Tuning a nanobody against a DUF2541 family protein

The target is a DUF2541 family protein from Alphaproteobacteria, or possibly one domain of it. The site lies mostly on beta strands and mixes charged and greasy side chains. The binder is a 119-residue nanobody.

Target sequence: MVPKSLVPAFLGFALGVAATAPAAAQQVDFLGSRMVADLSETDVIQADGAERYTAVRLCVAQRAVHFRDLDVFFANGGHQDSIVRLEIPAGDCTRWIDLRGGARNIDRIVMRYDTLVNMGVQAEVSAYGRR

Starting nanobody: QVQLAETGGGLVQPGGARTLSCAASESIFSFDAMGWYRQAPGKPRELVAEITRSGKTFYGDSLKGRFTISRDNAANTVNLQMNNLAPEDTALYYCNANRLGPYVARMYWGQGTQVTVSS

Numbering runs sequentially along each chain, not by an antibody scheme. The nanobody's CDR2 lies along target residues Ala25 to Val28, while CDR3 meets Leu86 and the stretch from Gly91 to Arg95. Every structure and outcome here is a computational prediction, with no measurements behind it. Each step mutates the parent sequence, meaning the best design so far.

Q: Binder Leu100, in CDR3, rests against target Arg95. Which direction does predicted affinity move with L100F?

A: Downward. Phe100 still touches Arg95, so the contacts do not explain the drop. The parent keeps leucine.

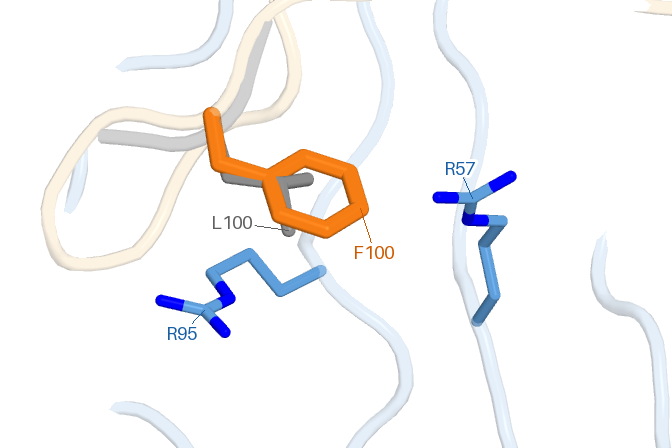
L100F near target Arg57 and Arg95, with the old side chain gray, the new one orange and target residues blue. Dashes in these pictures mark polar contacts in a single prediction; the text counts only contacts that most of the models share.

Q: Binder Lys56 grazes target Gln26, Phe58 leans on Gln26 and Arg130, and Met107 covers Gly91, Asp92 and Cys93. Does K56G+F58I+M107W leave predicted binding unchanged?

A: No, it falls sharply, and no reliable complex emerges. Tryptophan may be too bulky for the space that flexible methionine fills, but the mutations cannot be judged separately here.

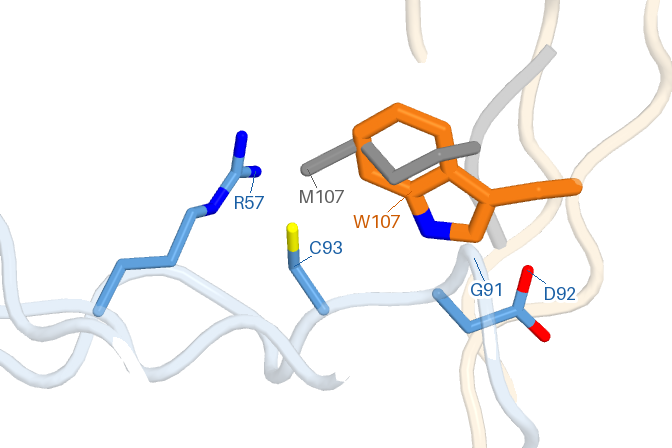
M107W beside target Arg57, Gly91, Asp92 and Cys93.

Q: Binder Glu50, in CDR2, forms a salt bridge with target Arg57. Would E50R disrupt modelled binding?

A: Yes, severely, leaving no trustworthy pose. Reversing the charge probably turns an attraction into a repulsion between arginines.

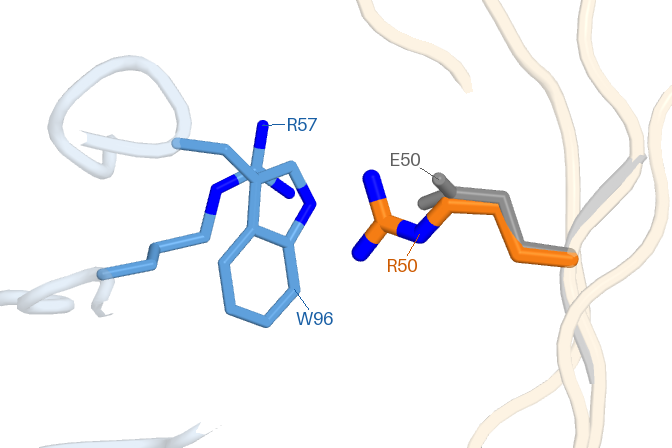
E50R laid onto the parent's pose, with target Arg57 and Trp96.

Q: Binder Phe58, in CDR2, contacts target Gln26 and Arg130. Which way does computed affinity move with F58I alone?

A: Upward. Ile58 keeps Gln26 and lets go of Arg130, so no added contact accounts for the gain. A compact aliphatic side chain may simply fit better than a ring. F58I joins the parent sequence, and the earlier triple mutant's collapse now points toward K56G, M107W or the combination.

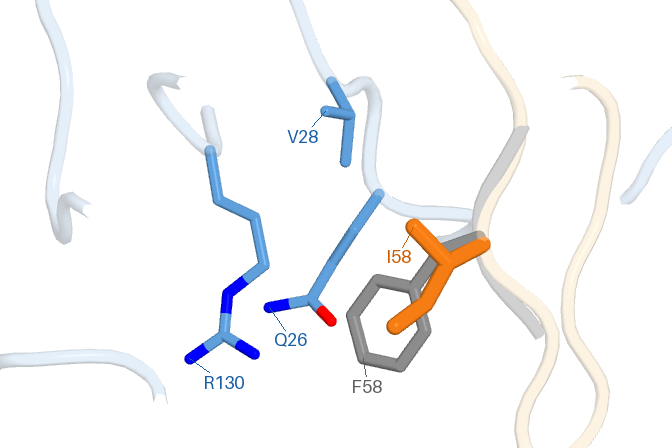
F58I among target Gln26, Val28 and Arg130.

Q: Binder Tyr59 touches target Ala25 and pairs its backbone with Gln26 and Val28, while Pro102 only brushes Arg95. Does Y59I+P102G leave predicted binding unchanged?

A: No, it goes up, and both mutations are carried forward. Ile59 keeps the tyrosine's contacts, and Gly102 takes over from binder Gly101 in hydrogen bonding to Arg95 through its backbone. Binder Leu47 gains target Trp96 and Tyr128, and the Glu50 salt bridge, absent from the previous parent's model, returns. Isoleucine favors strands and glycine frees the loop, so either could help the nanobody settle.

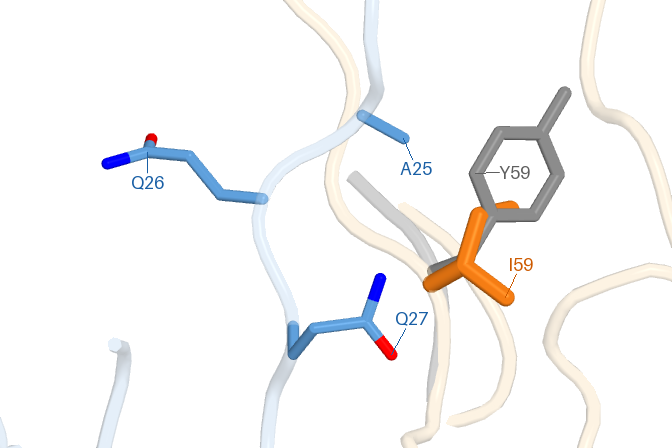
Y59I alongside target Ala25, Gln26 and Gln27.

Q: In CDR3, binder Asn98 lightly touches target Arg57, and Ala105 sits against Cys93, hydrogen bonded backbone to backbone. Would N98W+A105R disrupt predicted binding?

A: Yes, badly, and the model finds no dependable arrangement. Both replacements are much larger, so crowding is plausible, as is repulsion from the target's nearby arginines.

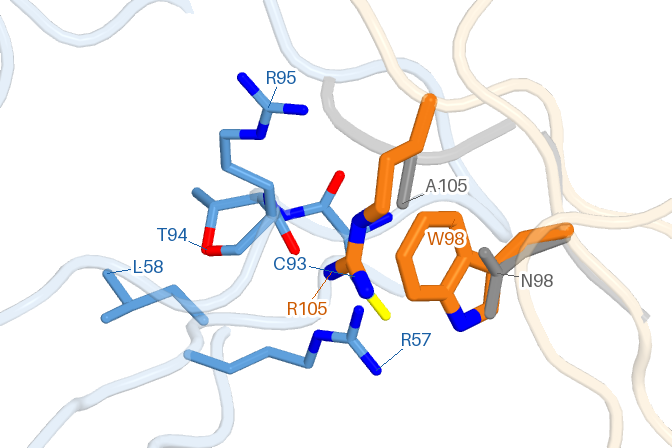
A105R and N98W laid onto the parent's pose, near target Arg57, Cys93 and Arg95.

Q: Binder Thr52 has no lasting target contact. Tyr103 touches target Leu86, Arg95 and Ile97, and Val104 touches Leu86 and Asp92. Where does predicted affinity go with T52S+Y103L+V104I?

A: Upward, and all three enter the parent sequence. Ser52 stays clear of the target. Leu103 gives up Ile97 but keeps Leu86 and Arg95, including the backbone pairing with Arg95. Ile104 reaches Ile88 as well as its old partners. Better filling of this greasy patch is a likely reason, though no single mutation can claim the gain.

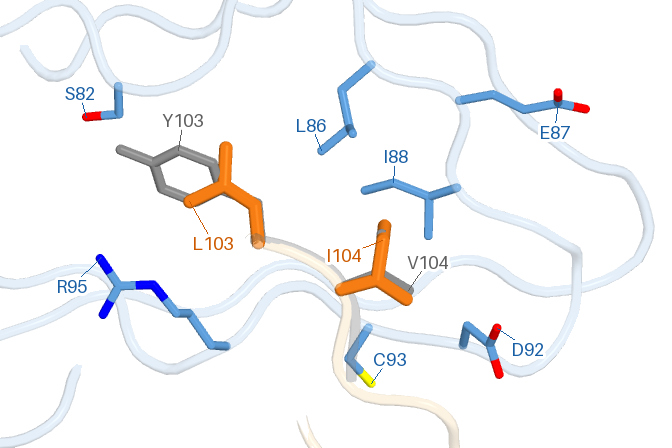
V104I and Y103L near target Leu86, Ile88, Asp92 and Arg95.

Q: Binder Ile104 now nestles against target Leu86, Ile88 and Asp92. Does I104Y leave computed binding unchanged?

A: No, it drops steeply. Tyr104 touches Ile88, Pro89 and Asp92 and even hydrogen bonds to Asp92, but both it and binder Leu103 lose Leu86. The long ring seems to pull the loop off a hydrophobic contact worth more than the new bond.

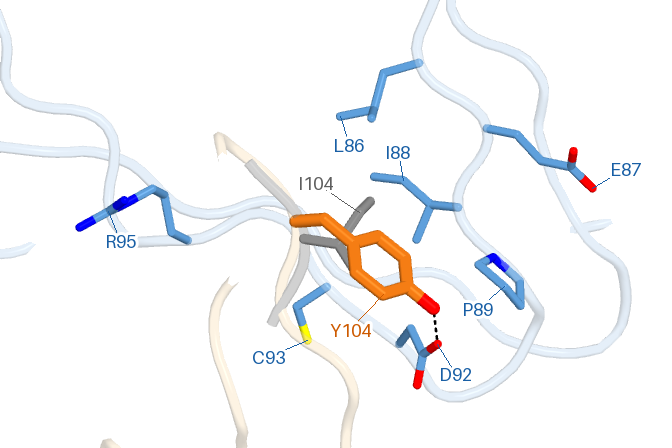
I104Y among target Leu86, Ile88, Pro89 and Asp92.

Q: Would I104T, at that same contact with target Leu86, Ile88 and Asp92, disrupt modelled binding?

A: Yes, heavily. The nanobody adopts a different pose, in which Thr104 has no stable partner. Threonine is branched like the starting valine but carries a hydroxyl, which suggests that the patch needs nonpolar character as well as shape.

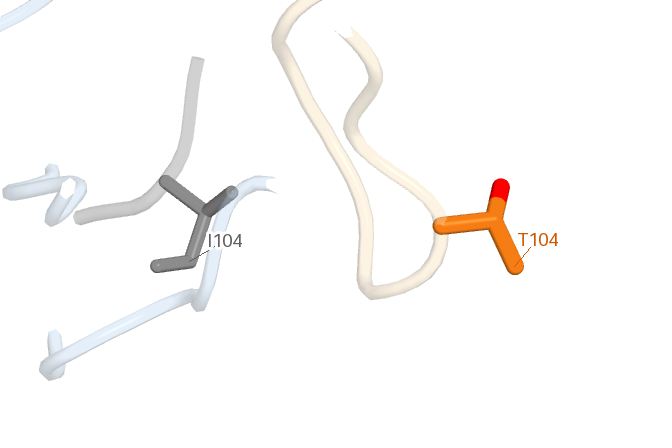
I104T with the parent binder laid onto the variant's pose, and no target residue near enough to draw.

Q: Binder Ile59 touches target Ala25 and pairs its backbone with Gln26 and Val28. Which direction does predicted affinity take with I59H?

A: Sharply downward. His59 preserves the backbone bonds but loses Ala25. Binder Leu47 also parts from target Trp96 and Tyr128, and Glu50 loses a hydrogen bond to Trp96. This side chain apparently influences how the neighboring surface seats.

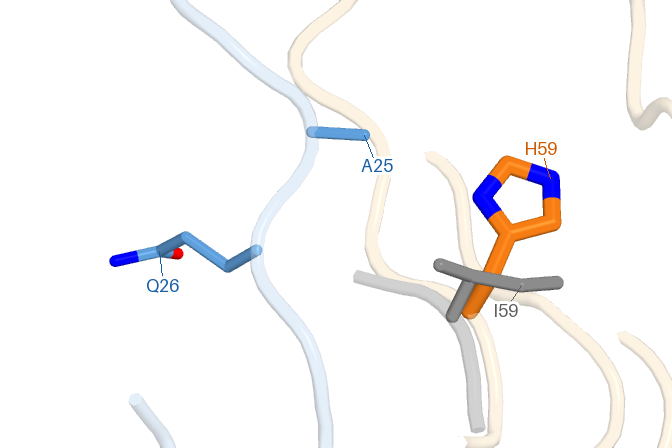
I59H next to target Ala25 and Gln26.

Q: Binder Arg53 and Ser54 make no consistent target contact, while Ile59 lies along target Ala25, Gln26 and Val28. Does R53G+S54P+I59Y leave predicted binding unchanged?

A: No, it falls a long way. Tyr59 keeps the local contacts, and Gly53 and Pro54 remain off the target. Yet binder Leu47 again loses Trp96 and Tyr128, and Pro44 loses target Phe30. A ring at 59 may be responsible, but glycine and proline could also reshape CDR2.

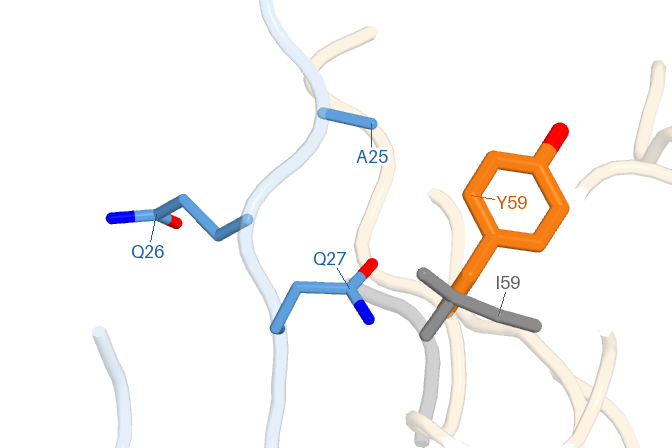
I59Y beside target Ala25, Gln26 and Gln27.

Q: In the current parent, binder Ile58 contacts target Gln26, Val28, Trp96 and Arg130. Leu103 and Ile104 share Leu86, with Ile104 also reaching Ile88 and Asp92. Would I58F+L103Y+I104V, which restores the starting residues there, disrupt computed binding?

A: Yes, strongly. Phe58 misses Trp96 and Val104 retains only Leu86, while Tyr103 matches the leucine's contacts. Thinner packing under both loops is the likely cost.

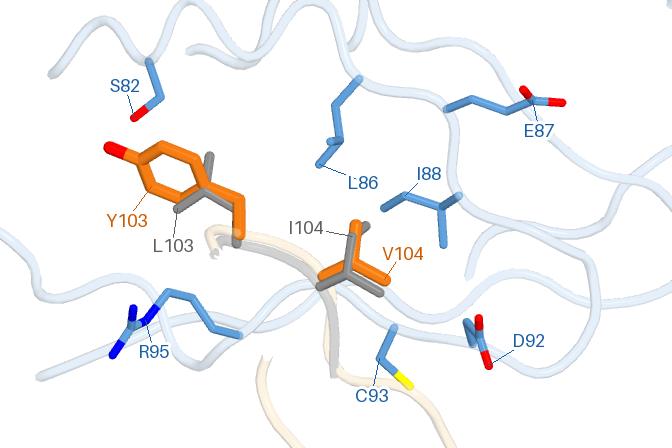
I104V and L103Y near target Leu86, Ile88, Asp92 and Arg95.

Q: Binder Glu50 engages target Arg57 and Trp96, Asn98 skims Arg57, and Leu103 lies on Leu86 and Arg95. Which way does predicted affinity move with E50G+N98G+L103F?

A: Far downward, with no convincing complex. Removing the salt bridge is a natural suspect given E50R, although the other two mutations may contribute.

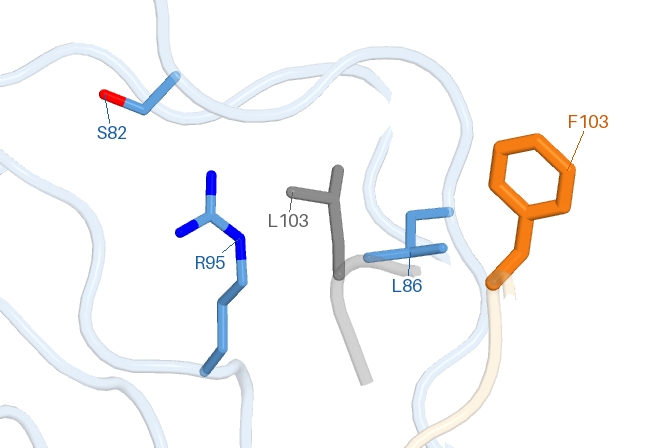
L103F laid onto the parent's pose, with target Ser82, Leu86 and Arg95.

Q: Binder Met107 lies across target Gly91, Asp92 and Cys93, and its backbone hydrogen bonds to Asp92. Does M107K leave modelled binding unchanged?

A: No, it plunges, and the nanobody cannot be placed reliably. Lysine might look like a partner for Asp92, but it probably puts a charge where nonpolar packing is needed, close to target Arg57.

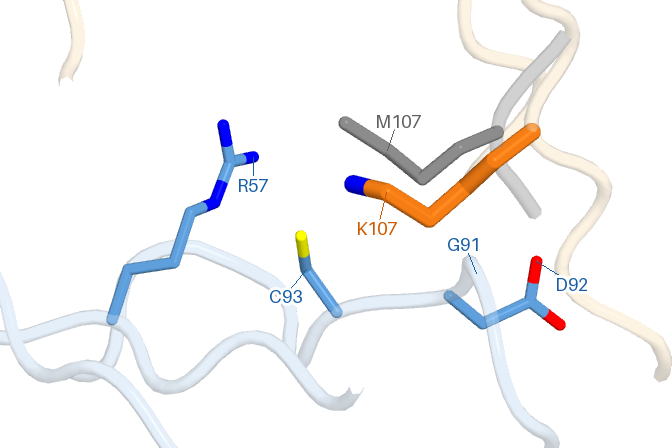
M107K laid onto the parent's pose, near target Arg57, Gly91, Asp92 and Cys93.

Q: Binder Leu100 still rests on target Arg95. Would L100V disrupt predicted binding?

A: No, it looks about the same. Val100 keeps the Arg95 contact, so this position seems to accept a smaller aliphatic side chain more readily than a ring. With no clear gain, the parent keeps leucine.

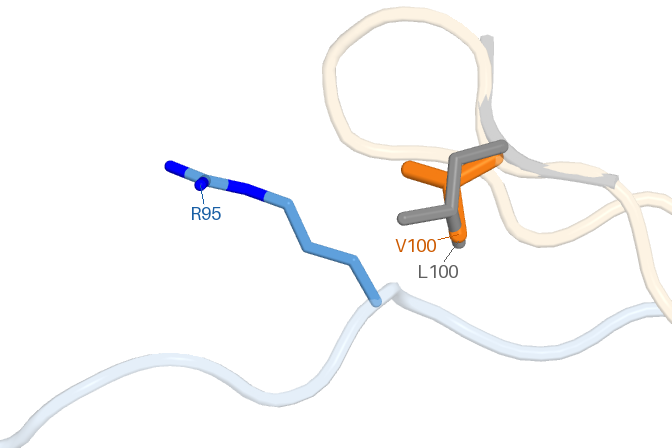
L100V beside target Arg95.

Q: Binder Thr57 pairs its backbone with target Gln26, and Ile104 contacts Leu86, Ile88 and Asp92. Where does computed affinity go with T57S+I104S?

A: Steeply downward. The pose shifts and neither serine holds on to the target. Binder Pro44, Ile58 and Ile59 lose target Phe30, Val28 and Ala25, respectively. This echoes the polar threonine at 104, though T57S may share the blame.

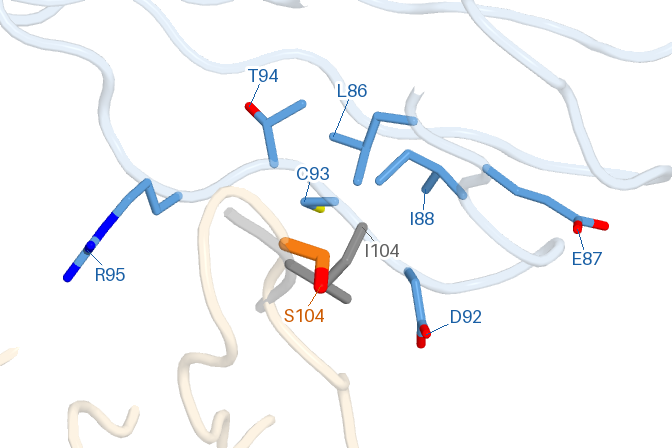
I104S with target Leu86, Ile88 and Asp92.

Q: Binder Ser54 has no regular target partner, Ile59 runs along target Ala25, Gln26 and Val28, and Ala105 pairs with Cys93. Does S54D+I59Y+A105S leave predicted binding unchanged?

A: No, it drops greatly. Asp54 finds no partner, and Tyr59 and Ser105 keep the local contacts. However, binder Leu47 loses target Trp96 and Tyr128, and Glu50 loses its bond to Trp96. The same Leu47 losses accompany every replacement of Ile59, which implicates the tyrosine without isolating it.

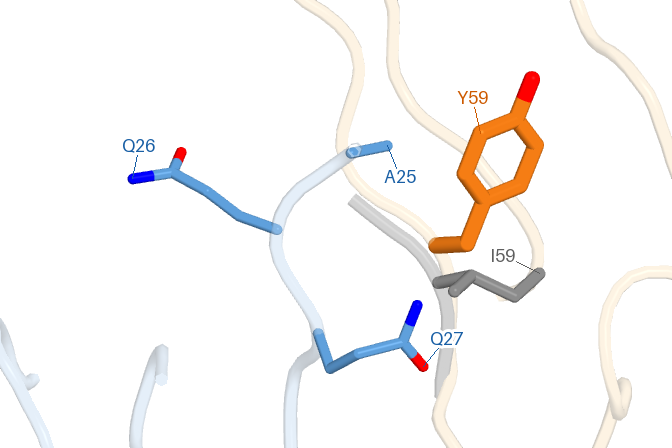
I59Y near target Ala25, Gln26 and Gln27.

The best design overall comes from step 7 and carries T52S+F58I+Y59I+P102G+Y103L+V104I. It is predicted to bind far better than the starting nanobody, and its modelled interface is confident.

Final sequence: QVQLAETGGGLVQPGGARTLSCAASESIFSFDAMGWYRQAPGKPRELVAEISRSGKTIIGDSLKGRFTISRDNAANTVNLQMNNLAPEDTALYYCNANRLGGLIARMYWGQGTQVTVSS

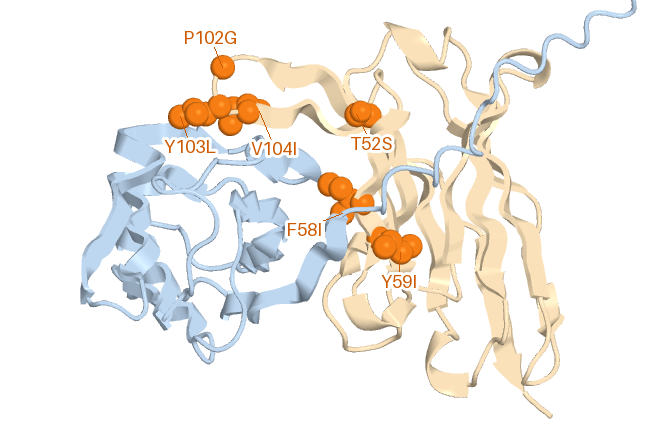
The final complex, with the target pale blue, the binder pale orange and side chains that differ from the start as orange spheres.

The predictions favor a binder that pairs its backbone with the target in two places. Binder residues 57, 59 and 61 run along target Gln26 and Val28, while residues 103 and 105 meet Arg95 and Cys93. Around those bonds, the preferred side chains are aliphatic: isoleucine at 58 and 59, leucine at 103, and isoleucine at 104 to span target Leu86 and Ile88. Position 100 takes leucine or valine.

The models also favor an acidic Glu50 opposite target Arg57 and an uncharged Met107 over Gly91 to Cys93. Binder Leu47, never mutated itself, adds packing on target Val28, Trp96 and Tyr128. Keeping position 105 small and 102 flexible looks sensible, though both were changed only in combinations.

The predictions argue against positive charge at 50 or 107, polar side chains at 104, and rings at 58, 59, 100 or 104. Above all, they discourage trading the hydrophobic contact with target Leu86 for an extra hydrogen bond.